# Stepwise replacements in a nanobody against a primase C-terminal 1 domain-containing protein

Target, primase C-terminal 1 domain-containing protein: MQRGGEGRLMFDDRPDFRPNLTPREIFQLGSFGGTYWRPIYSSVLSMELSDQHLEFEEWWEGIPSSFLTSEVYDKSVNRFGVKSGTSLEMWESKGWISSEDPYGWVQWYCRFFSGRRGPDDDRQIKRWKSFAGERGRFRSQLIKKVIAREAGFDDDSVSPVIRQSLQHWGYRLTESDFDKAALRLWEKSF

Starting nanobody, numbered sequentially along the chain: QVQLQESGGGLVQAGGSLRLSCAASGSDLTIKAVDWDRQAPGKQRELVATIGVKDVPNYADSVKGRFTISRDNAKNTVYLQMNSLKPEDTAVYYCNARITPRDGPARYYWGQGTQVTVSS

Computed backbone of the complex, before any changes:
């Protein structure tokens, strides 16, 4: 894995997967109301799970436990101060949680970032593309709102819920990504 | 070059015990986390037990109270003690682990599996 401009992460074997926040950065910036790694009962595995964040303990140095394993969602932990996302139980009920990663996409991302490769990677990367990729729903919605408000790409007051959601997908809008997408939208209008 | 090897499988009567081992080859390595999975013919692979850096184990409901995961860092080996075995425990058991070698980043490693067969 190499790191390019504006924090872009590059995986030689999956050039189509281009997050720009590391797993450490997702949690250090404040995500999931501090609850992502809380103790859970996994209905997919039929087992209690706890302390699963310790698989990557070296990444969390200096991050308080209230940002990692809190059992109570606190939106003030979130970088943008807002609640975002849906529950793990909802994802389980829809069949969206793989038994390989019972905590969900971010657990998959941690393991992928650490070098794990497996048959579920295509599905997980496709999911990332659909929300946070170049044409992904959340990225596109954010860019359109920034354009409509004539704001800077980094104006956190524009769509903080969408920005929080993108952060949970390992992505923060960059100037170059914004400029490229804005040019495409301008060209289509002619 | 780090490799994982499972051993200890075999044929046992219901109610019996087996101890599986998952040994990591290599010098000056640290085992961060180990999972034991199993797969019976025609079924999906399932997580059976896990143990992390703090030695806090987790177990599937189907094996809780009968199986014990433990590790010996001096031998770079993780064990799965399986007691009160039942015919439904028949499967190939796999270990996988996140291991930090002496000179390099932590990576994931997988064993080839060991067959456990429990006769009634």
């Amino acid at each position: 894995m190499q790191r390019g401009g504006e924090g872009r992460l590059m995986f030689d074997d999956r050039p189509d997967f281009r997050p720009n926040l590391t797993p450490r950065e997702i949690f250090q910036l404040g995500s999931f109301g501090g609850t992502y790694w809380r103790p859970i009962y996994s209905s997919v595995l039929s087992m209690e799970l706890s302390d699963q964040h310790l698989e990557f303990e070296e990444w969390w140095e200096g991050i308080p436990s209230s940002f990692l394993t809190s059992e109570v969602y606190d939106k003030s932990v979130n970088r943008f101060g807002v609640k975002s996302g849906t529950s793990l139980e909802m994802w389980e009920s829809k069949g969206w949680i793989s038994s390989e990663d019972p905590y969900g996409w971010v657990q998959w991302y941690c393991r992928f970032f650490s070098g794990r490769r497996g048959p579920d990677d295509d599905r997980q990367i496709k999911r990332w593309k659909s929300f946070a990729g170049e044409r992904g729903r959340f990225r596109s919605q954010l860019i359109k709102k920034v354009i409509a408000r004539e704001a800077g790409f980094d104006d956190d007051s524009v769509s903080p819920v969408i920005r929080q959601s993108l952060q949970h997908w390992g992505y923060r809008l960059t100037e170059s990504d914004f400029d490229k997408a804005a040019l495409r939208l301008w060209e289509k209008s002619f | 070059q780090v490799q994982l090897q499972e051993s200890g499988g075999g044929l046992v009567q219901a109610g019996g015990s087996l101890r599986l081992s998952c040994a990591a080859s290599g010098s000056d390595l640290t085992i961060k986390a180990v999972d034991w999975d199993r797969q019976a013919p025609g079924k999906q692979r399932e997580l059976v037990a896990t143990i992390g850096v703090k030695d806090v184990p987790n177990y599937a409901d189907s094996v809780k109270g009968r199986f014990t995961i433990s590790r010996d860092n001096a031998k770079n080996t993780v064990y799965l003690q399986m007691n009160s075995l039942k015919p439904e425990d028949t499967a190939v058991y796999y270990c996988n682990a996140r291991i930090t070698p002496r000179d390099g980043p932590a990576r994931y490693y997988w064993g080839q599996g060991t067959q456990v067969t429990v006769s009634s």

The structures and binding effects described here, however plausible, were computed and not measured.

## 1. R107L and Y108T

With R107L and Y108T in CDR3, the modelled interface deteriorated sharply relative to the starting design, which remained the incumbent. R107 had made no steady contact, whereas Y108 had hydrogen-bonded to target E55 and packed against target R111 and R116. The variant could not be placed reliably on the target. Threonine probably lacked the reach of tyrosine, although the replacements were not tested separately.

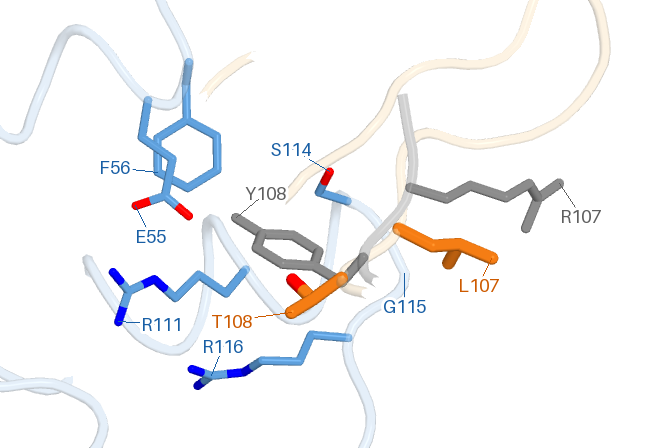
R107L and Y108T overlaid on the earlier pose near target E55, R111 and R116, with old side chains gray, new ones orange and target residues blue. In every panel, a dashed line is a polar contact in that particular model; some don't hold up in repeat predictions, and the text doesn't count them.

## 2. Y59I and R98N

Y59I in CDR2 and R98N in CDR3 were predicted to be very harmful together and were discarded. Y59 had only grazed target M47 and E48. R98 had formed a salt bridge with target E58, packed on target F56, and hydrogen-bonded to target S114 and the E55 backbone. No dependable pose emerged, plausibly because the short, neutral asparagine could not span these partners.

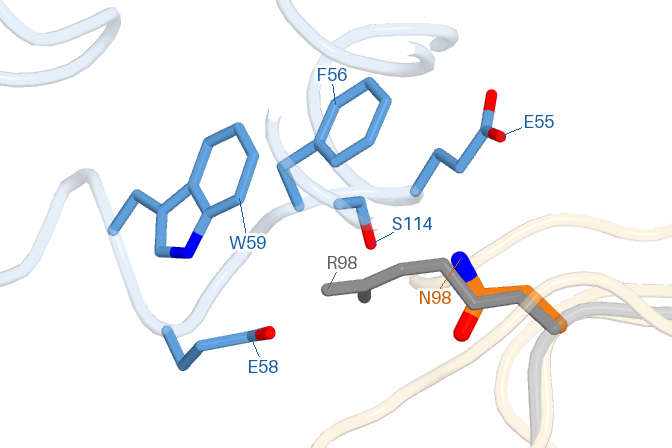
R98N superimposed on the earlier pose beside target E55, F56, E58 and S114.

## 3. K32N and R98H

Combining K32N in CDR1 with R98H made the modelled interaction much weaker, and the incumbent stood. K32 had lain at the margin of target E58, the salt-bridge partner of R98. Removing both positive charges near this glutamate may have been the problem, but the binding mode was too uncertain to show new contacts.

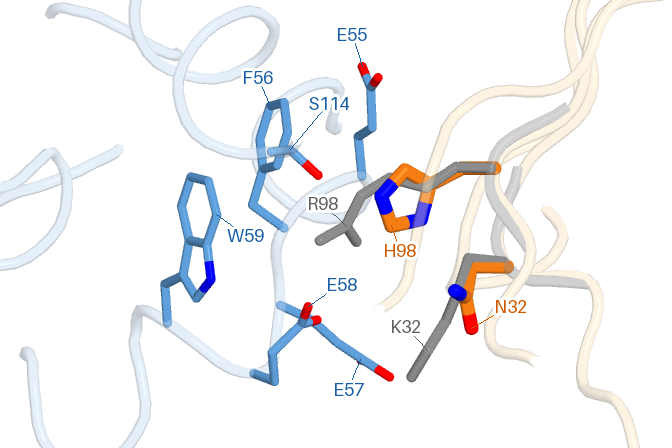
K32N and R98H overlaid on the earlier pose near target E55, E57 and E58.

## 4. G52L and N58Q

The modelled interface of the CDR2 variant carrying G52L and N58Q improved greatly, and it became the incumbent. G52 had offered no steady contact, while L52 packed against target D51 and L54. Q58 kept the asparagine's packing on target L49 and hydrogen bond to the target S50 backbone, and added packing on S50 and a hydrogen bond to target Q52. The leucine presumably filled empty space while the longer amide reached further, so either could have contributed.

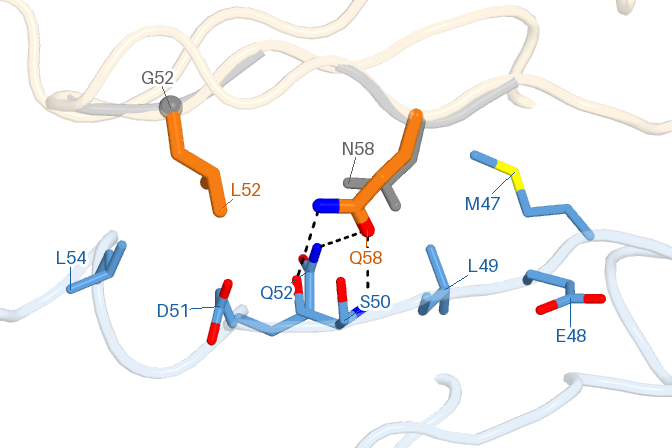
G52L and N58Q beside target L49, S50, D51, Q52 and L54.

## 5. L52I and K54Y

L52I and K54Y, both in CDR2, were predicted to do considerable harm and were dropped. I52 packed on target Q52, L54 and E55 but no longer on D51. Y54, like the lysine before it, made only glancing contact with target E57. Binder A33 lost its packing on target E55, and binder D55 moved against target D51. Repulsion between these aspartates, with a neighbouring positive charge gone, may have contributed.

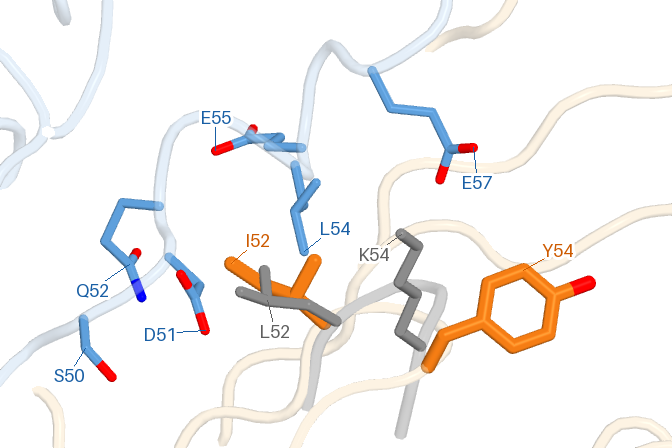
L52I and K54Y near target D51, Q52, L54, E55 and E57.

## 6. T50E and Y108K

When T50E in CDR2 was paired with Y108K, the modelled interaction became far weaker, leaving the incumbent in place. T50 had only brushed target M47 and Q52, while Y108 had bonded to target E55 and packed on R111, S114 and R116. The variant had no well-defined pose. Glutamate may have suited the acidic surface poorly, and lysine would have put a positive charge beside the target arginines.

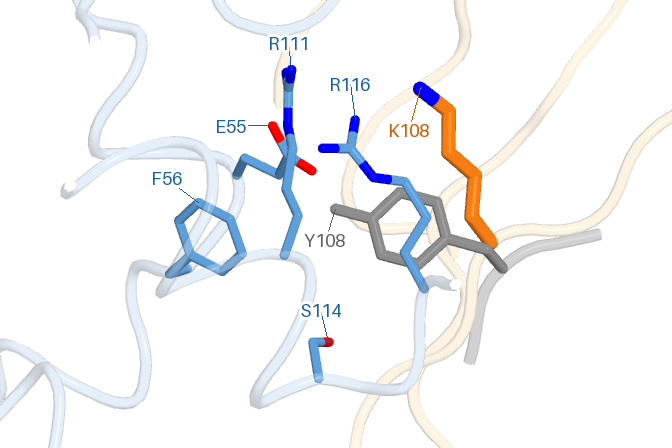
Y108K overlaid on the earlier pose among target E55, R111, S114 and R116.

## 7. L52R and Y108I

The pair L52R and Y108I caused a severe deterioration of the modelled interface and was rejected. The prediction settled on no clear arrangement. The replacements removed the leucine that had packed on target D51 and L54, along with the ring and hydroxyl that had engaged target R111, R116 and E55. Isoleucine could supply nonpolar bulk but no side-chain hydrogen bond.

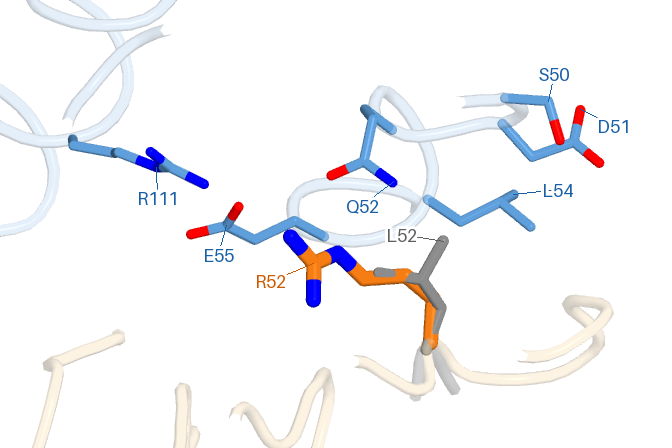
L52R superimposed on the earlier pose near target D51, L54, E55 and R111.

## 8. Q58H and R98Y

Q58H with R98Y was predicted to be strongly harmful and was not kept. Rigid rings replaced flexible side chains, one that had bonded to target S50 and Q52 and another that had bridged target E55, E58 and S114. Without a trustworthy pose, the damage could not be traced to either site.

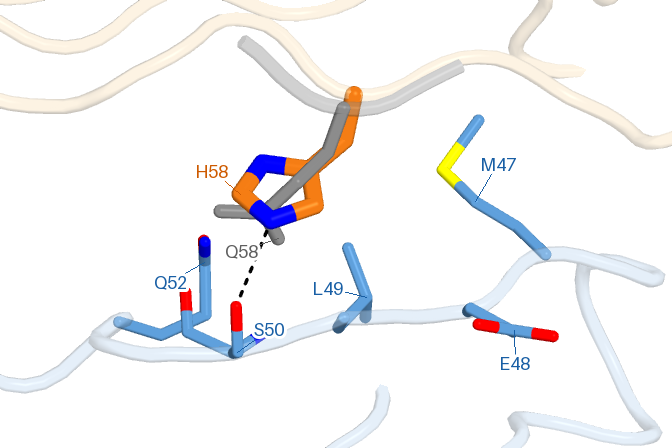
Q58H beside target L49, S50 and Q52.

## 9. V53P and T100R

After V53P in CDR2 and T100R in CDR3, the modelled interaction grew stronger, and this variant took over as the incumbent. V53 had packed on target E57; P53 packed on both E57 and L54, and neighbouring binder L52 gained contact with target Q52. R100, like the threonine, had no steady partner. Proline may have held CDR2 in a better-fitting shape, though long-range attraction between R100 and the acidic target could also have helped.

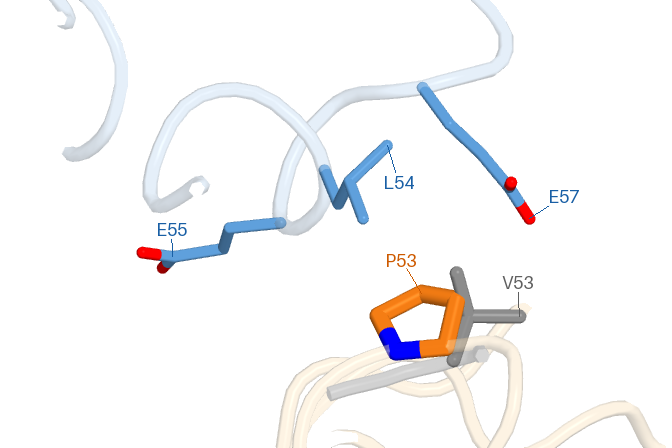
V53P next to target L54, E55 and E57.

## 10. L52R and R98Q

L52R and R98Q weakened the modelled interaction, so the incumbent was retained. R52 gained a salt bridge with target E55 and a hydrogen bond to target Q52, but lost packing on D51 and approached the like-charged target R111. Q98 kept the bond to the target E55 backbone while giving up F56, E58 and S114. Binder R100 picked up target E58, but binder K32 and A106 lost their links to target E57 and S114, respectively. The new salt bridges apparently did not offset the losses.

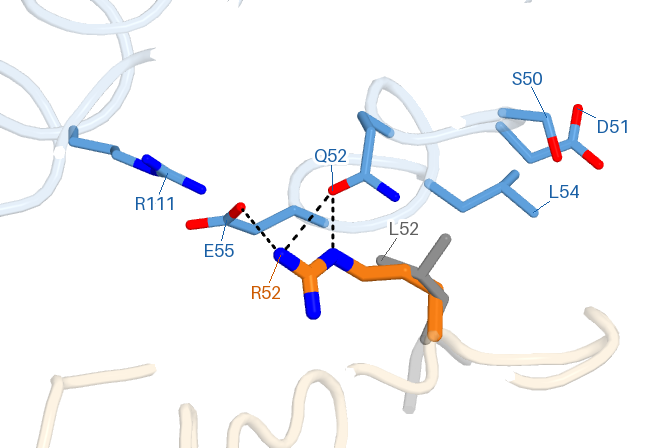
L52R among target D51, Q52, E55 and R111.

## 11. A106N

On its own, A106N in CDR3 was predicted to be highly harmful and was set aside. A106 had hydrogen-bonded through its backbone to target S114, whereas N106 bonded to target E58 instead. Packing was also lost between binder A33 and target E55, binder Y108 and target S114, and binder W110 and target R116. The larger side chain probably displaced the loop, gaining a hydrogen bond at the expense of the surrounding fit.

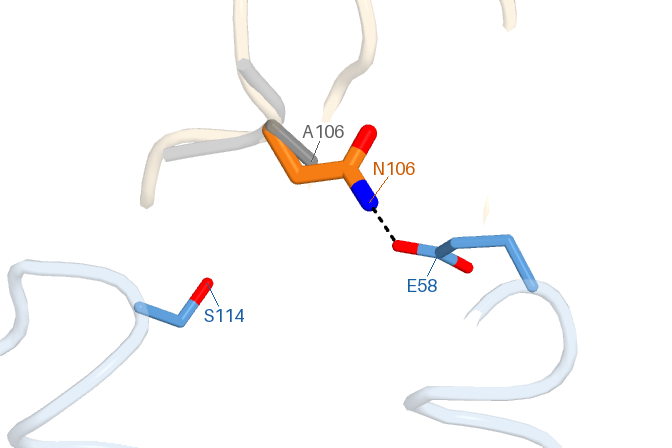
A106N with target E58 and S114.

## 12. R98H and R107G

Together, R98H and R107G were predicted to be harmless but no real help, and the incumbent stayed. H98 lacked the salt bridge to target E58, yet bonded to target E55 and S114 and packed on E55 and F56. G107, like R107, hardly met the target. The salt bridge to target E57 passed from binder K32 to binder K54, and binder A106 lost its bond to target S114. Arginine at 98 was therefore replaceable here, and the result of variant 3 may have reflected K32N or the earlier background.

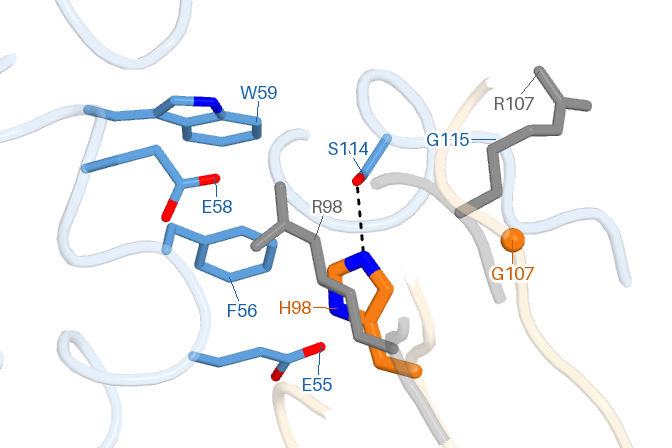
R98H and R107G near target E55, F56, E58, S114 and G115.

## 13. Q58P and Y59N

The modelled interface deteriorated drastically with the adjacent replacements Q58P and Y59N, which were not carried forward. No credible pose was obtained. Proline could not reproduce the hydrogen bonds from Q58 to target S50 and Q52 and may have distorted the backbone. Y59 had scarcely reached target M47, although it might have supported the nanobody's own structure.

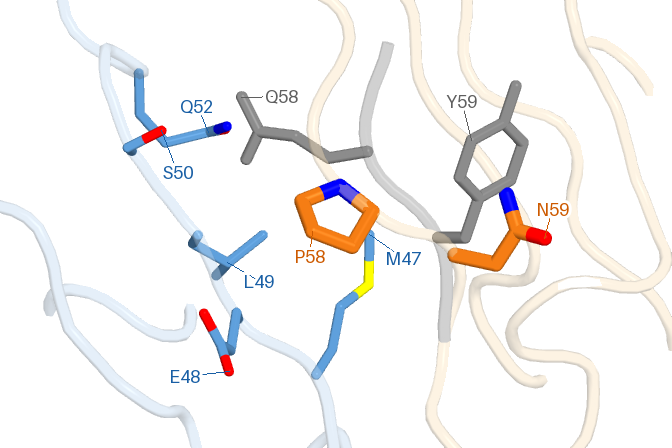
Q58P and Y59N overlaid on the earlier pose near target M47, L49, S50 and Q52.

## 14. T50S and R98K

T50S and R98K left the modelled interaction about as strong as before and did not displace the incumbent. S50 lost the threonine's marginal contacts, and K98 retained only the hydrogen bond to the target E55 backbone. Binder A33 and L52 stopped packing on target E55, and binder Q58 lost its bond to target Q52. The contacts did not explain why so many losses cost so little.

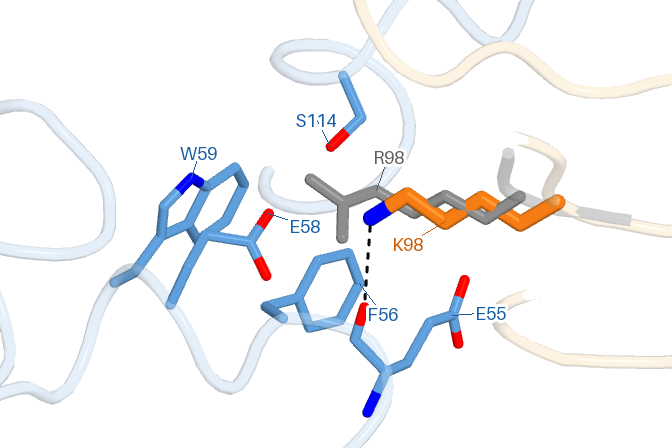
R98K near target E55, F56, E58 and S114.

## 15. R98N and A106R

The CDR3 combination of R98N and A106R gave a much weaker modelled interaction and was discarded. N98 only skimmed target E55 and F56. R106 took over much of the role of R98, bonding to the target E55 backbone, packing on F56 and S114, and forming a salt bridge with E58. However, the backbone bond from position 106 to target S114 disappeared, as did packing by binder L52 on target E55 and binder Y108 on S114. As with A106N, a larger residue may have unseated the loop.

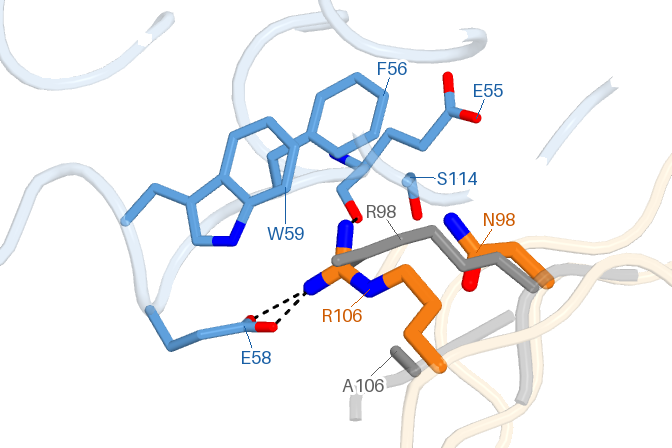
R98N and A106R beside target E55, F56, E58 and S114.

## 16. T50I and Y108H

Introducing T50I and Y108H was predicted to be very harmful, and the incumbent held. I50 packed on target M47, which threonine had only grazed. H108 kept the bond to target E55 and the packing on R111 and R116, added packing on F56, and exchanged packing on S114 for a backbone hydrogen bond. Elsewhere, binder framework residue D61 lost its packing on target Y41. These modest changes did not account for so large a decline.

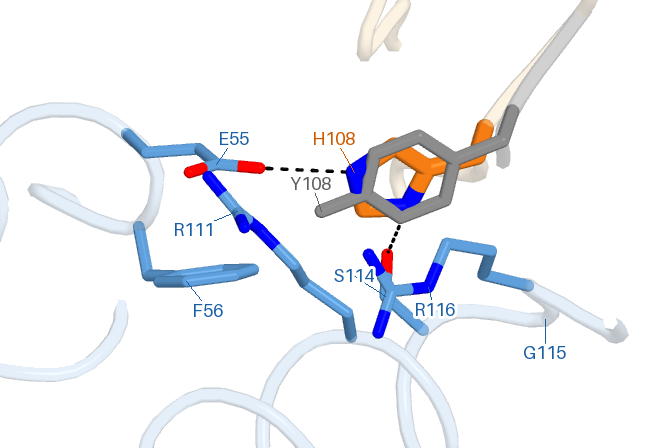
Y108H among target E55, F56, R111, S114 and R116.

## 17. Q58H and Y108S

With Q58H and Y108S, the modelled interface deteriorated steeply, and neither was adopted. H58 still engaged target L49 and S50 but no longer bonded to Q52, and S108 made no steady contact. Binder A33 and L52 lost packing on target E55, and binder P53 on target E57. New salt bridges from binder R98 to target E55 and binder R100 to target E58 apparently could not compensate for the missing ring and looser packing.

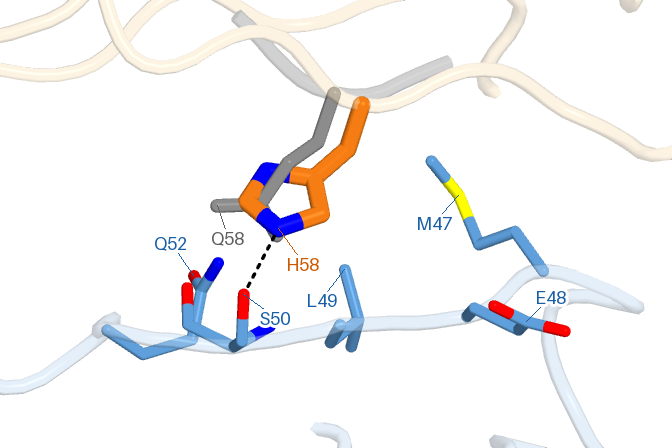
Q58H next to target L49, S50 and Q52.

## 18. R107T

The single CDR3 replacement R107T was predicted to be helpful, and the variant became the incumbent. R107 had only fleeting contact with target S114 and G115, whereas T107 hydrogen-bonded to the S114 backbone. A short hydroxyl side chain probably suited this close approach better than a long, mobile one, and it removed a positive charge near target R111 and R116.

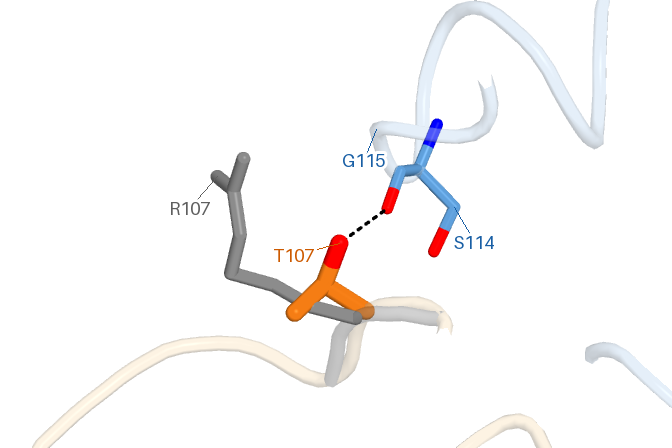
R107T beside target S114 and G115.

## The best design and the target's preferences

Variant 18 was the best overall, carrying G52L, V53P, N58Q, T100R and R107T. Its interface was modelled with confidence, and its predicted interaction was much stronger than that of the starting design.

Final sequence: QVQLQESGGGLVQAGGSLRLSCAASGSDLTIKAVDWDRQAPGKQRELVATILPKDVPQYADSVKGRFTISRDNAKNTVYLQMNSLKPEDTAVYYCNARIRPRDGPATYYWGQGTQVTVSS

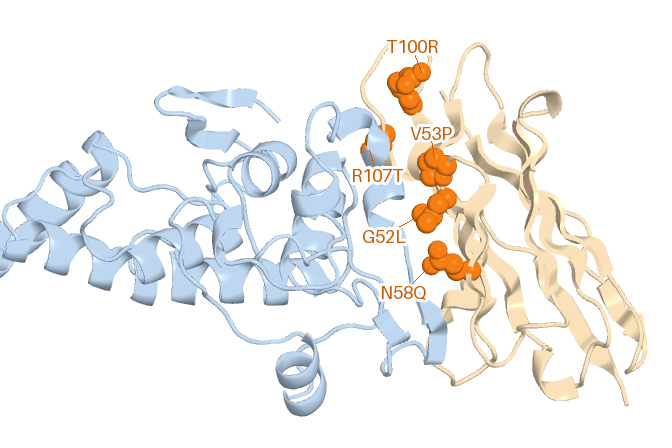
The final complex, with the target pale blue, the binder pale orange and side chains that differed from the start as orange spheres.

Along target residues 49–57, the predictions favored close packing from binder L52 and P53, with a long, neutral amide at binder position 58 reaching target S50 and Q52. These arrived in paired replacements, so their individual shares remained unresolved. The framework contacts, L47 on target L45 and M47 and D61 on target Y41 and S46, were present in both the starting and final designs but were never tested by replacement.

Around target E55, E57 and E58, the favored arrangement used binder A33 for packing and K32 and R98 for salt bridges. Histidine or lysine at 98 was tolerated in particular combinations, while variants with asparagine, glutamine or tyrosine there fared worse. Near target R111, S114 and R116, the predictions favored a small residue at binder position 106, threonine at 107 and tyrosine at 108. Every variant lacking Y108 declined sharply, although each also carried a second replacement.

The predictions argued against enlarging binder position 106, abandoning L52, Q58 or Y108, bringing like charges together, and adding salt bridges or hydrogen bonds at the cost of existing packing.